The antibody Fv in this study covered a patch of exposed strands and neighboring loops on an N-acetyltransferase from the Bacteroidota/Chlorobiota group. The patch mixed nonpolar side chains with a positively charged arginine and lysine. All structures and effects on binding described here were computed, and none was measured.

Target sequence: MADYPIRNNPEKKRFELSLDGRIAFVDYILLPTRIIYTHTDVPPALEGRGVGSALARHVLDFAREQGLSVQPLCPFIASYMRRHREEYEDLLAPGFRI

Starting Fv: VH: QVQLQESGAEVMKPGASVKISCKATGYSITDGPMEWMKQRPGGGLEYIGEIVPGKGKTYYNEKFKGKATFTADTSSNTAYMQLSSLTSEDSAVYYCAREEYLVFYWGQGTTLTVSS VL: DIELTQSPATLSVTPGDSVSLSCRASQSISSALHWYQQKSHEPPRLLIKYASESLSGIPSRFSGSGSGTDFTLSINSVETEDFGMYFCGQGYDTPFTFGGGTKLEIK

The predicted pose of the binder on its target:
Amino acid sequence: MADYPIRNNPEKKRFELSLDGRIAFVDYILLPTRIIYTHTDVPPALEGRGVGSALARHVLDFAREQGLSVQPLCPFIASYMRRHREEYEDLLAPGFRI
Amino acid sequence: QVQLQESGAEVMKPGASVKISCKATGYSITDGPMEWMKQRPGGGLEYIGEIVPGKGKTYYNEKFKGKATFTADTSSNTAYMQLSSLTSEDSAVYYCAREEYLVFYWGQGTTLTVSS
Amino acid sequence: DIELTQSPATLSVTPGDSVSLSCRASQSISSALHWYQQKSHEPPRLLIKYASESLSGIPSRFSGSGSGTDFTLSINSVETEDFGMYFCGQGYDTPFTFGGGTKLEIK
Repeated sequence: MADYPIRNNPEKKRFELSLDGRIAFVDYILLPTRIIYTHTDVPPALEGRGVGSALARHVLDFAREQGLSVQPLCPFIASYMRRHREEYEDLLAPGFRI
Repeated sequence: QVQLQESGAEVMKPGASVKISCKATGYSITDGPMEWMKQRPGGGLEYIGEIVPGKGKTYYNEKFKGKATFTADTSSNTAYMQLSSLTSEDSAVYYCAREEYLVFYWGQGTTLTVSS
Repeated sequence: DIELTQSPATLSVTPGDSVSLSCRASQSISSALHWYQQKSHEPPRLLIKYASESLSGIPSRFSGSGSGTDFTLSINSVETEDFGMYFCGQGYDTPFTFGGGTKLEIK
């Protein structure tokens, strides 16, 4: 199984996956009680390799491990949560829906 | 319709405390954070902090730690901010606001005047 | 704290003029910059969110641009109802901060 190394870059406020000289990332805004995932970028050269799904799982697992609720402003993360609702719906910030 | 209604204007003496209320209608305050802002004469806006009602979690801008205290009463759908040890520097308009993806939807404001 | 610097402090214009208001951040805030209008004795009203996203109920003459550190609010053909104060606010990191404002006034 390919296990892509994903790095939290707190200076740029994003999770990064480096592969083949390219960087895919999820931007975030971290607040005391919640995390907002604002934008996801997967370079076209990395498409179709499970990079986006690996990022989505990682950032949602991070929120769970940190006890943060999630505000999925990013459509990619919102869609991933919706497709995996049973696993991730409990992370949604109070009053938000996917 | 979502609305935030704050308590009326207050005139206070130095050294006193005041409690400003913010009653929400059209949604439950347990649905998300309630934010508090200060606007001094001249227009400067400052973020005081937030409360997440129901979870009891708060965040205070370091500048306002010891000055402001947030509480909420979920049964009355009302958030509160207490300001202590008032000085003339506390004279301002105070806003509560509903937060949605880091943008704010503001109440009408409460004018506080602190004068000797 | 992230500092937001607005310029100019005052713009004096005639209705029908087009204007640009500047907001500069002391560090990159990506697109987490919001614009508010405040008329006398009113709370701030959200005009533009996330640098450039328009809102229902806001006239199309208002638009925003920029990312990183440099942001612009543009008002195409100013109307008399547009006079008042304009603030930028950042939602990138706590404590959230606001610019000092630009006063738009009639010449």

Residues were numbered sequentially along each chain, without an antibody numbering scheme. In the starting model, heavy-chain E35, E50 and E99 formed salt bridges with target R34, and light-chain D93 paired with target K13. Heavy-chain Y59 rested on target P32, while heavy-chain Y101 lay against target Q71, L73 and F96. A script chose the swaps, and each round was compared with the current lead, initially this design.

## Round 1: light-chain I29V+F96E

Light-chain I29V+F96E was predicted to favor complex formation strongly, and the variant became the current lead. Light-chain F96, in CDR-L3, had packed against target L31. The glutamate replacing it formed a salt bridge with target R34, a natural partner for a carboxylate. Light-chain position 29, in CDR-L1, had no persistent target contact before or after.

The pose also shifted. Heavy-chain E50 gained packing on target T33, heavy-chain E100 reached target P94, and heavy-chain K57 traded packing on target T33 for a hydrogen bond to the backbone of target Q66. Heavy-chain P33 lost its packing on target R34, as did light-chain D93 on target K13. The new salt bridge plausibly helped, but neither swap was tested alone.

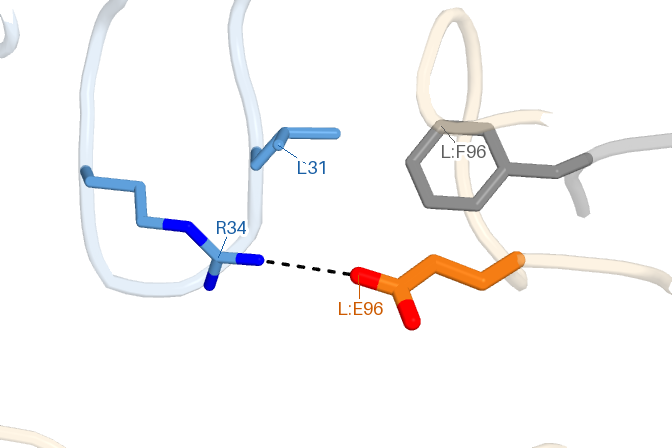
Light-chain F96E is shown with target L31 and R34, with the old side chain in gray, the new one in orange and target residues in blue. The close-ups each come from a single predicted structure, whose polar contacts are dashed; the discussion ignores those that don't recur across predictions.

## Round 2: heavy-chain D31W+E50Y

Heavy-chain D31W+E50Y amounted to a large predicted loss for binding, and it was discarded. The variant could not be placed on the target with confidence. In the lead, heavy-chain D31 in CDR-H1 only grazed target P94, whereas heavy-chain E50 in CDR-H2 hydrogen-bonded to target T33, packed against it and paired with target R34. Tyrosine could not supply that charge, although the added bulk of tryptophan may also have contributed.

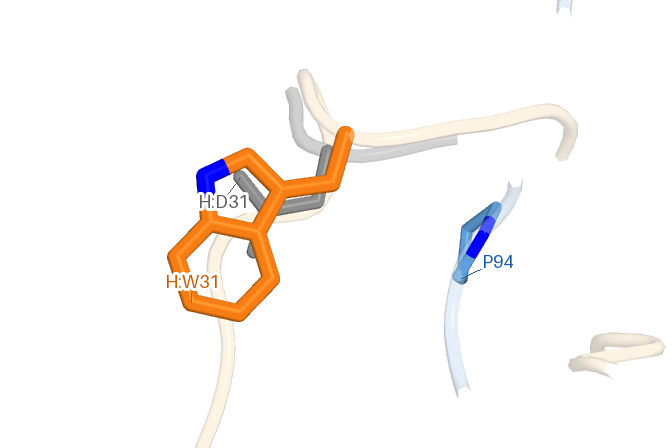
Heavy-chain D31W is shown near target P94, overlaid on the earlier design's pose.

## Round 3: light-chain D93E

The binder with light-chain D93E was computed to be weaker than the current lead, which stayed in place. The aspartate, in CDR-L3, had been in only marginal contact with target K13, and the longer glutamate formed a salt bridge with it. Meanwhile, the backbone of light-chain Y92 lost its hydrogen bond to the same lysine. An added salt bridge therefore did not guarantee a better design.

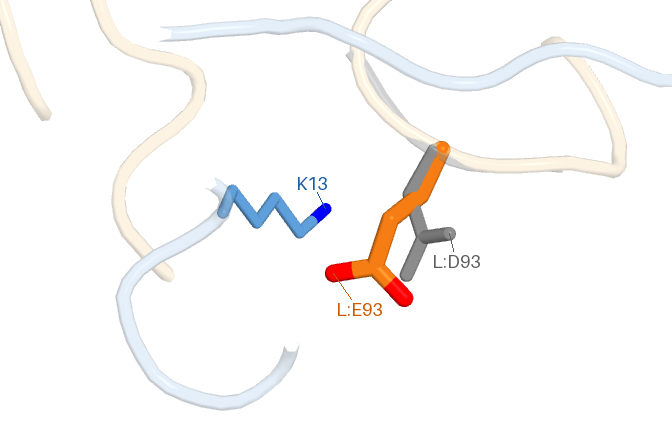
Light-chain D93E is shown with target K13.

## Round 4: heavy-chain Y59R

For heavy-chain Y59R, the model expected binding to fall sharply, and the swap was rejected. The tyrosine, in CDR-H2, had packed on target P32, and with arginine no reliable pose emerged. Aromatic rings stack well against proline, and a flexible, charged side chain was probably a poor substitute for that flat surface.

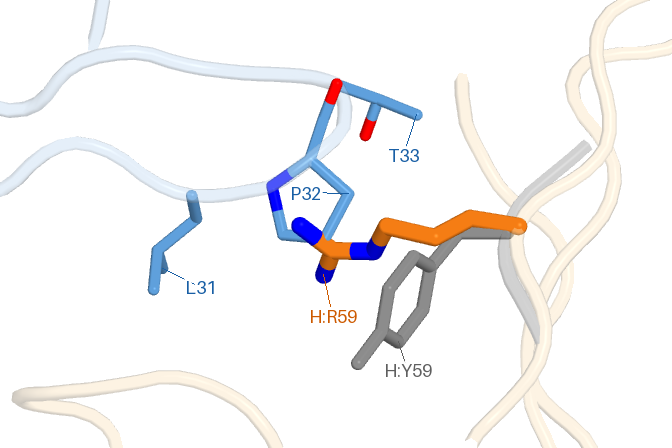
Heavy-chain Y59R is shown near target L31, P32 and T33, overlaid on the earlier design's pose.

## Round 5: heavy-chain Y59K+Y101K

The model suggested that heavy-chain Y59K+Y101K greatly hindered recognition of the target, so the lead was unchanged. Heavy-chain Y59 had covered target P32, and heavy-chain Y101 in CDR-H3 had packed on target L73 and F96. With lysines at both positions, the binder had no dependable placement. Putting charges against these nonpolar surfaces was presumably costly, though the cost could not be divided between the swaps.

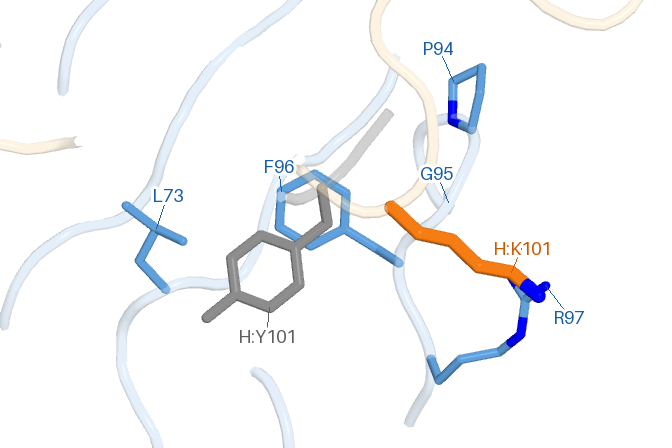
Heavy-chain Y101K is shown near target L73, P94, G95 and F96, overlaid on the earlier design's pose.

## Round 6: light-chain T94A

Light-chain T94A likely favored complex formation, according to the prediction, and was carried into a new lead. Threonine and alanine both packed on target P32 from CDR-L3, so a methyl group sufficed for this contact. Elsewhere, heavy-chain Y101 gained a backbone-to-backbone hydrogen bond with target P94, while light-chain Y92 lost its backbone hydrogen bond to target K13. The smaller side chain may have let the Fv settle differently. Since the same light-chain Y92 bond disappeared in round 3, its loss alone was a poor guide to outcome.

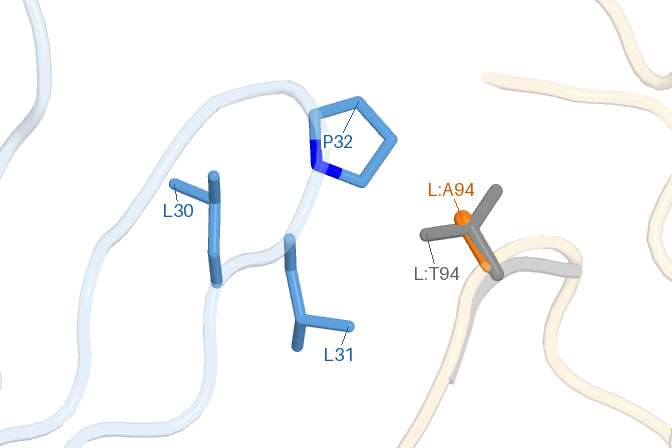
Light-chain T94A is shown with target L30, L31 and P32.

## Round 7: heavy-chain Y101F + light-chain Y50D

Heavy-chain Y101F + light-chain Y50D came out as a heavy loss for modelled binding and was set aside. Both tyrosines had packed on target L73, the light-chain one from CDR-L2. Heavy-chain Y101 had also touched target F96 and bonded to the backbone of target P94. The variant yielded no trustworthy pose. One swap removed a hydroxyl and the other put a charge beside a leucine, and this round could not separate their effects.

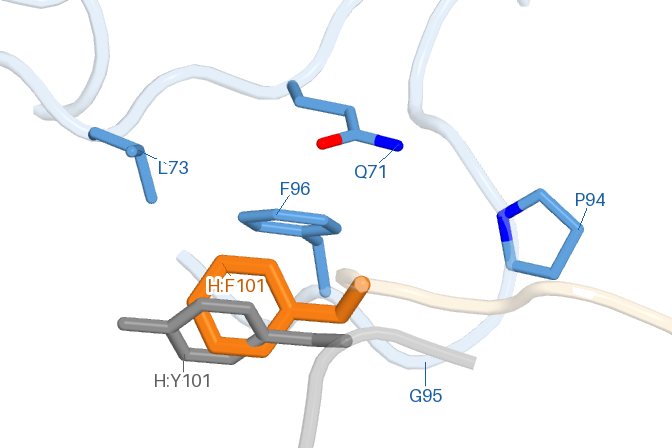
Heavy-chain Y101F is shown near target Q71, L73, P94 and F96, overlaid on the earlier design's pose.

## Round 8: heavy-chain E50Q+Y59G

The binder with heavy-chain E50Q+Y59G was predicted to be far weaker than the current lead and was dropped. Its position on the target was left uncertain. Glutamine kept roughly the shape of heavy-chain E50, which had engaged target T33 and R34, but lacked the charge for a salt bridge. Glycine removed the ring that had rested on target P32. Either change could have loosened the hold of CDR-H2 on this stretch.

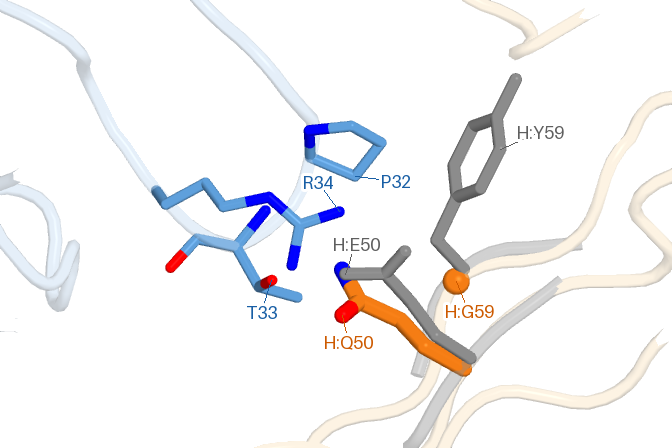
Heavy-chain E50Q+Y59G is shown near target P32, T33 and R34, overlaid on the earlier design's pose.

## Round 9: heavy-chain Y101V

With heavy-chain Y101V, binding was expected to fall, and the tyrosine was retained. Valine packed on target G95 and F96, but the contact with target L73 and the backbone hydrogen bond to target P94 were gone. The short, branched side chain apparently covered only part of the surface that tyrosine had spanned.

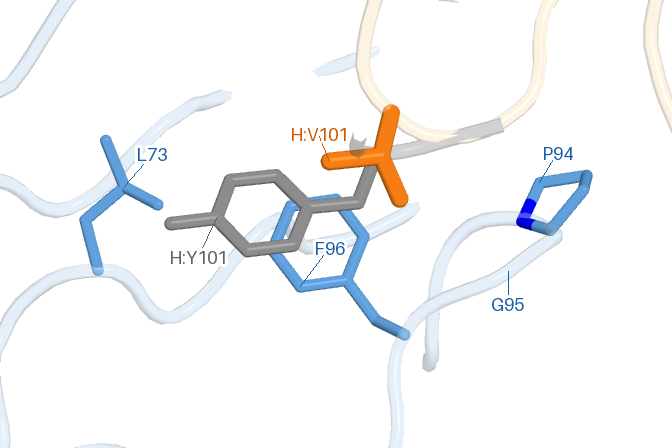
Heavy-chain Y101V is shown with target L73, P94, G95 and F96.

## Round 10: heavy-chain G32L

The calculation suggested that heavy-chain G32L severely hindered recognition, and it was not kept. The glycine, in CDR-H1, had only brushed target P94, yet leucine left the binder without a credible pose. There may have been no room for a side chain, or the loop may have needed a backbone conformation that glycine adopts readily.

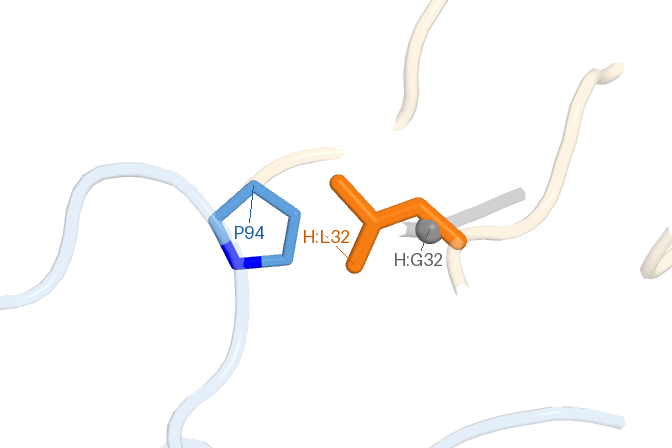
Heavy-chain G32L is shown near target P94, overlaid on the earlier design's pose.

## Round 11: heavy-chain Y101F

Heavy-chain Y101F on its own was predicted to disfavor complex formation strongly, and the lead stood. Phenylalanine preserved the backbone hydrogen bond to target P94 and the packing on target F96, but touched target G95 in place of L73. Like valine, it lacked both the hydroxyl and the target L73 contact, which suggested that the whole tyrosine mattered. The contacts did not explain why this conservative swap fared worse than valine. It could have accounted for the loss in round 7, leaving the effect of light-chain Y50D unknown.

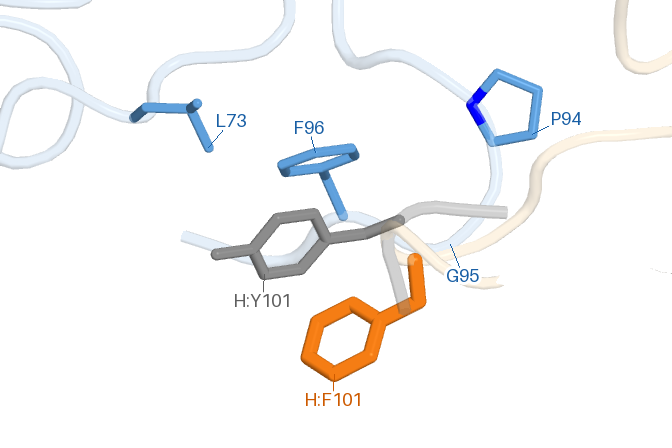
Heavy-chain Y101F is shown with target L73, P94, G95 and F96.

## Round 12: heavy-chain E35S+Y59W

Heavy-chain E35S+Y59W was a computed loss for binding and was not adopted. Serine at heavy-chain position 35, in CDR-H1, gave up the salt bridge with target R34 and found no lasting contact. Tryptophan still packed on target P32, consistent with an aromatic ring suiting that site. Heavy-chain K57 gained a hydrogen bond to the backbone of target P32, and heavy-chain L102 reached target F96, but heavy-chain Y101 slipped off target L73. Either the missing charge or the larger ring could have been responsible.

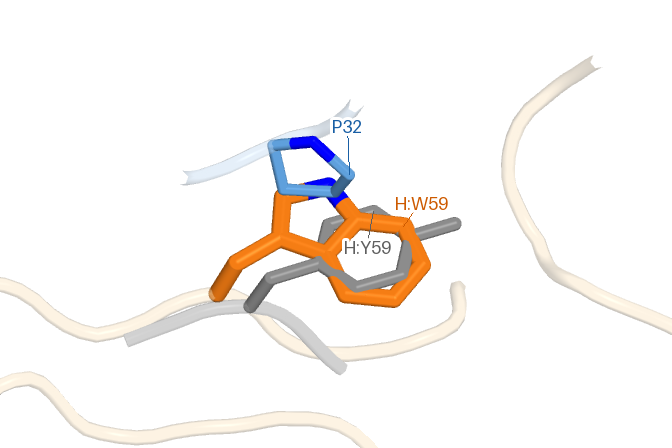
Heavy-chain Y59W is shown with target P32.

## Round 13: light-chain Y92L+D93P

The binder with light-chain Y92L+D93P was modelled as much weaker than the current lead and went no further. In that lead, light-chain Y92 packed on target K13 and I29, and light-chain D93 formed a salt bridge with target K13. No convincing pose survived their replacement. Leucine offered less surface, while proline removed a charge and restricted the backbone, so CDR-L3 may have lost its contacts, its shape or both.

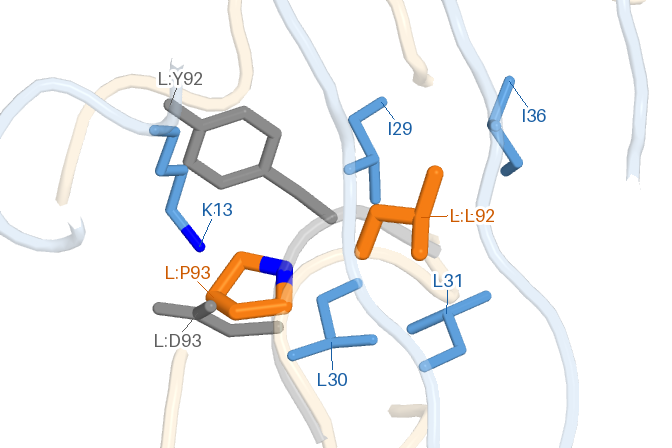
Light-chain Y92L+D93P is shown near target K13, I29 and L31, overlaid on the earlier design's pose.

## Round 14: heavy-chain E99R + light-chain D93E

For heavy-chain E99R + light-chain D93E, the model expected binding to rise, and both swaps entered the lead. Heavy-chain E99, in CDR-H3, had formed a salt bridge with target R34. The arginine instead packed against that residue, bringing like charges close together. Light-chain E93 maintained the salt bridge with target K13, and heavy-chain Y101 gained packing on target Q71.

Arginines can stack their flat guanidinium groups when nearby carboxylates offset the repulsion, and light-chain E96 may have served that purpose. Heavy-chain E99R was a tempting explanation because light-chain D93E alone had lost ground in round 3. That test preceded light-chain T94A, however, so the credit stayed with the pair.

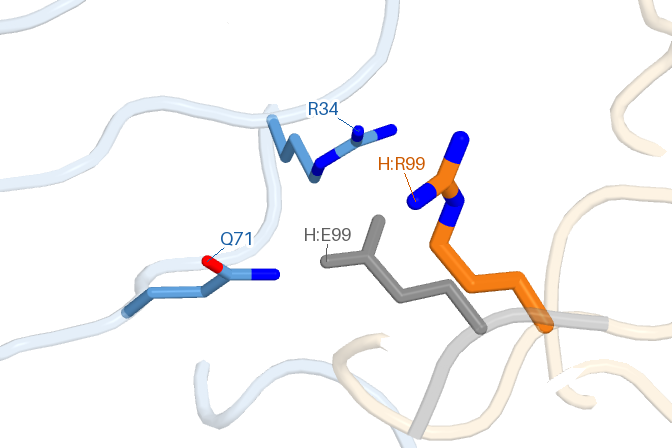
Heavy-chain E99R is shown with target R34 and Q71.

## Round 15: heavy-chain Y59R+R99M

The model indicated that heavy-chain Y59R+R99M greatly impaired recognition, and the current lead was kept. The variant could not be positioned reliably, having lost the tyrosine on target P32 and the arginine against target R34. Heavy-chain Y59R alone had been similarly damaging in round 4, so little could be concluded about methionine at heavy-chain position 99.

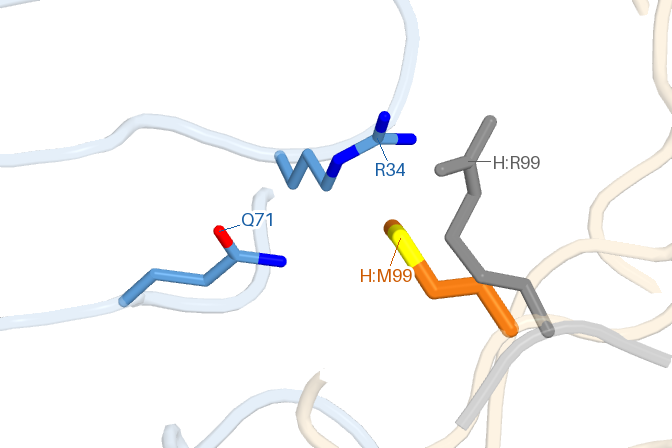
Heavy-chain R99M is shown near target R34 and Q71, overlaid on the earlier design's pose.

## The resulting design and the target's preferences

The best design overall came from round 14 and carried heavy-chain E99R with light-chain I29V+D93E+T94A+F96E. It was predicted to bind far better than the starting Fv, with moderate confidence in the modelled interface.

Final Fv: VH: QVQLQESGAEVMKPGASVKISCKATGYSITDGPMEWMKQRPGGGLEYIGEIVPGKGKTYYNEKFKGKATFTADTSSNTAYMQLSSLTSEDSAVYYCARREYLVFYWGQGTTLTVSS VL: DIELTQSPATLSVTPGDSVSLSCRASQSVSSALHWYQQKSHEPPRLLIKYASESLSGIPSRFSGSGSGTDFTLSINSVETEDFGMYFCGQGYEAPETFGGGTKLEIK

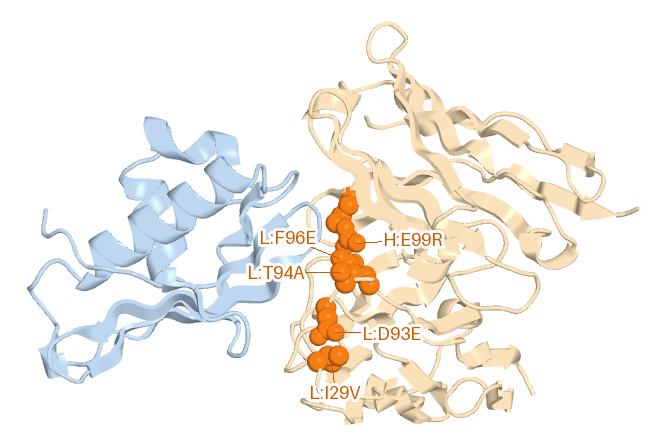
The whole final complex is shown with the target in pale blue, the binder in pale orange and the side chains that differ from the start as orange spheres.

The predictions favored acidic partners for the target's basic residues, with light-chain E96 at target R34 and light-chain E93 at target K13, the latter beside the ring of light-chain Y92. More negative charge was not always preferable, since the best design packed heavy-chain R99 against target R34. Around target P32 and T33, they favored an aromatic ring at heavy-chain 59, a small side chain at light-chain 94 and a hydrogen-bonding glutamate at heavy-chain 50, with heavy-chain K57 bonding to nearby target backbone. Across target Q71, L73, P94 and F96, they favored tyrosine specifically at heavy-chain 101, with light-chain Y50 also resting on target L73.

The clearest changes to avoid were arginine at heavy-chain 59, leucine in place of heavy-chain G32, and phenylalanine or valine at heavy-chain 101. On the weaker evidence of paired swaps, the predictions also favored keeping heavy-chain E35 and E50, avoiding proline at light-chain 93, and keeping new charges away from the nonpolar surface of target L73 and F96.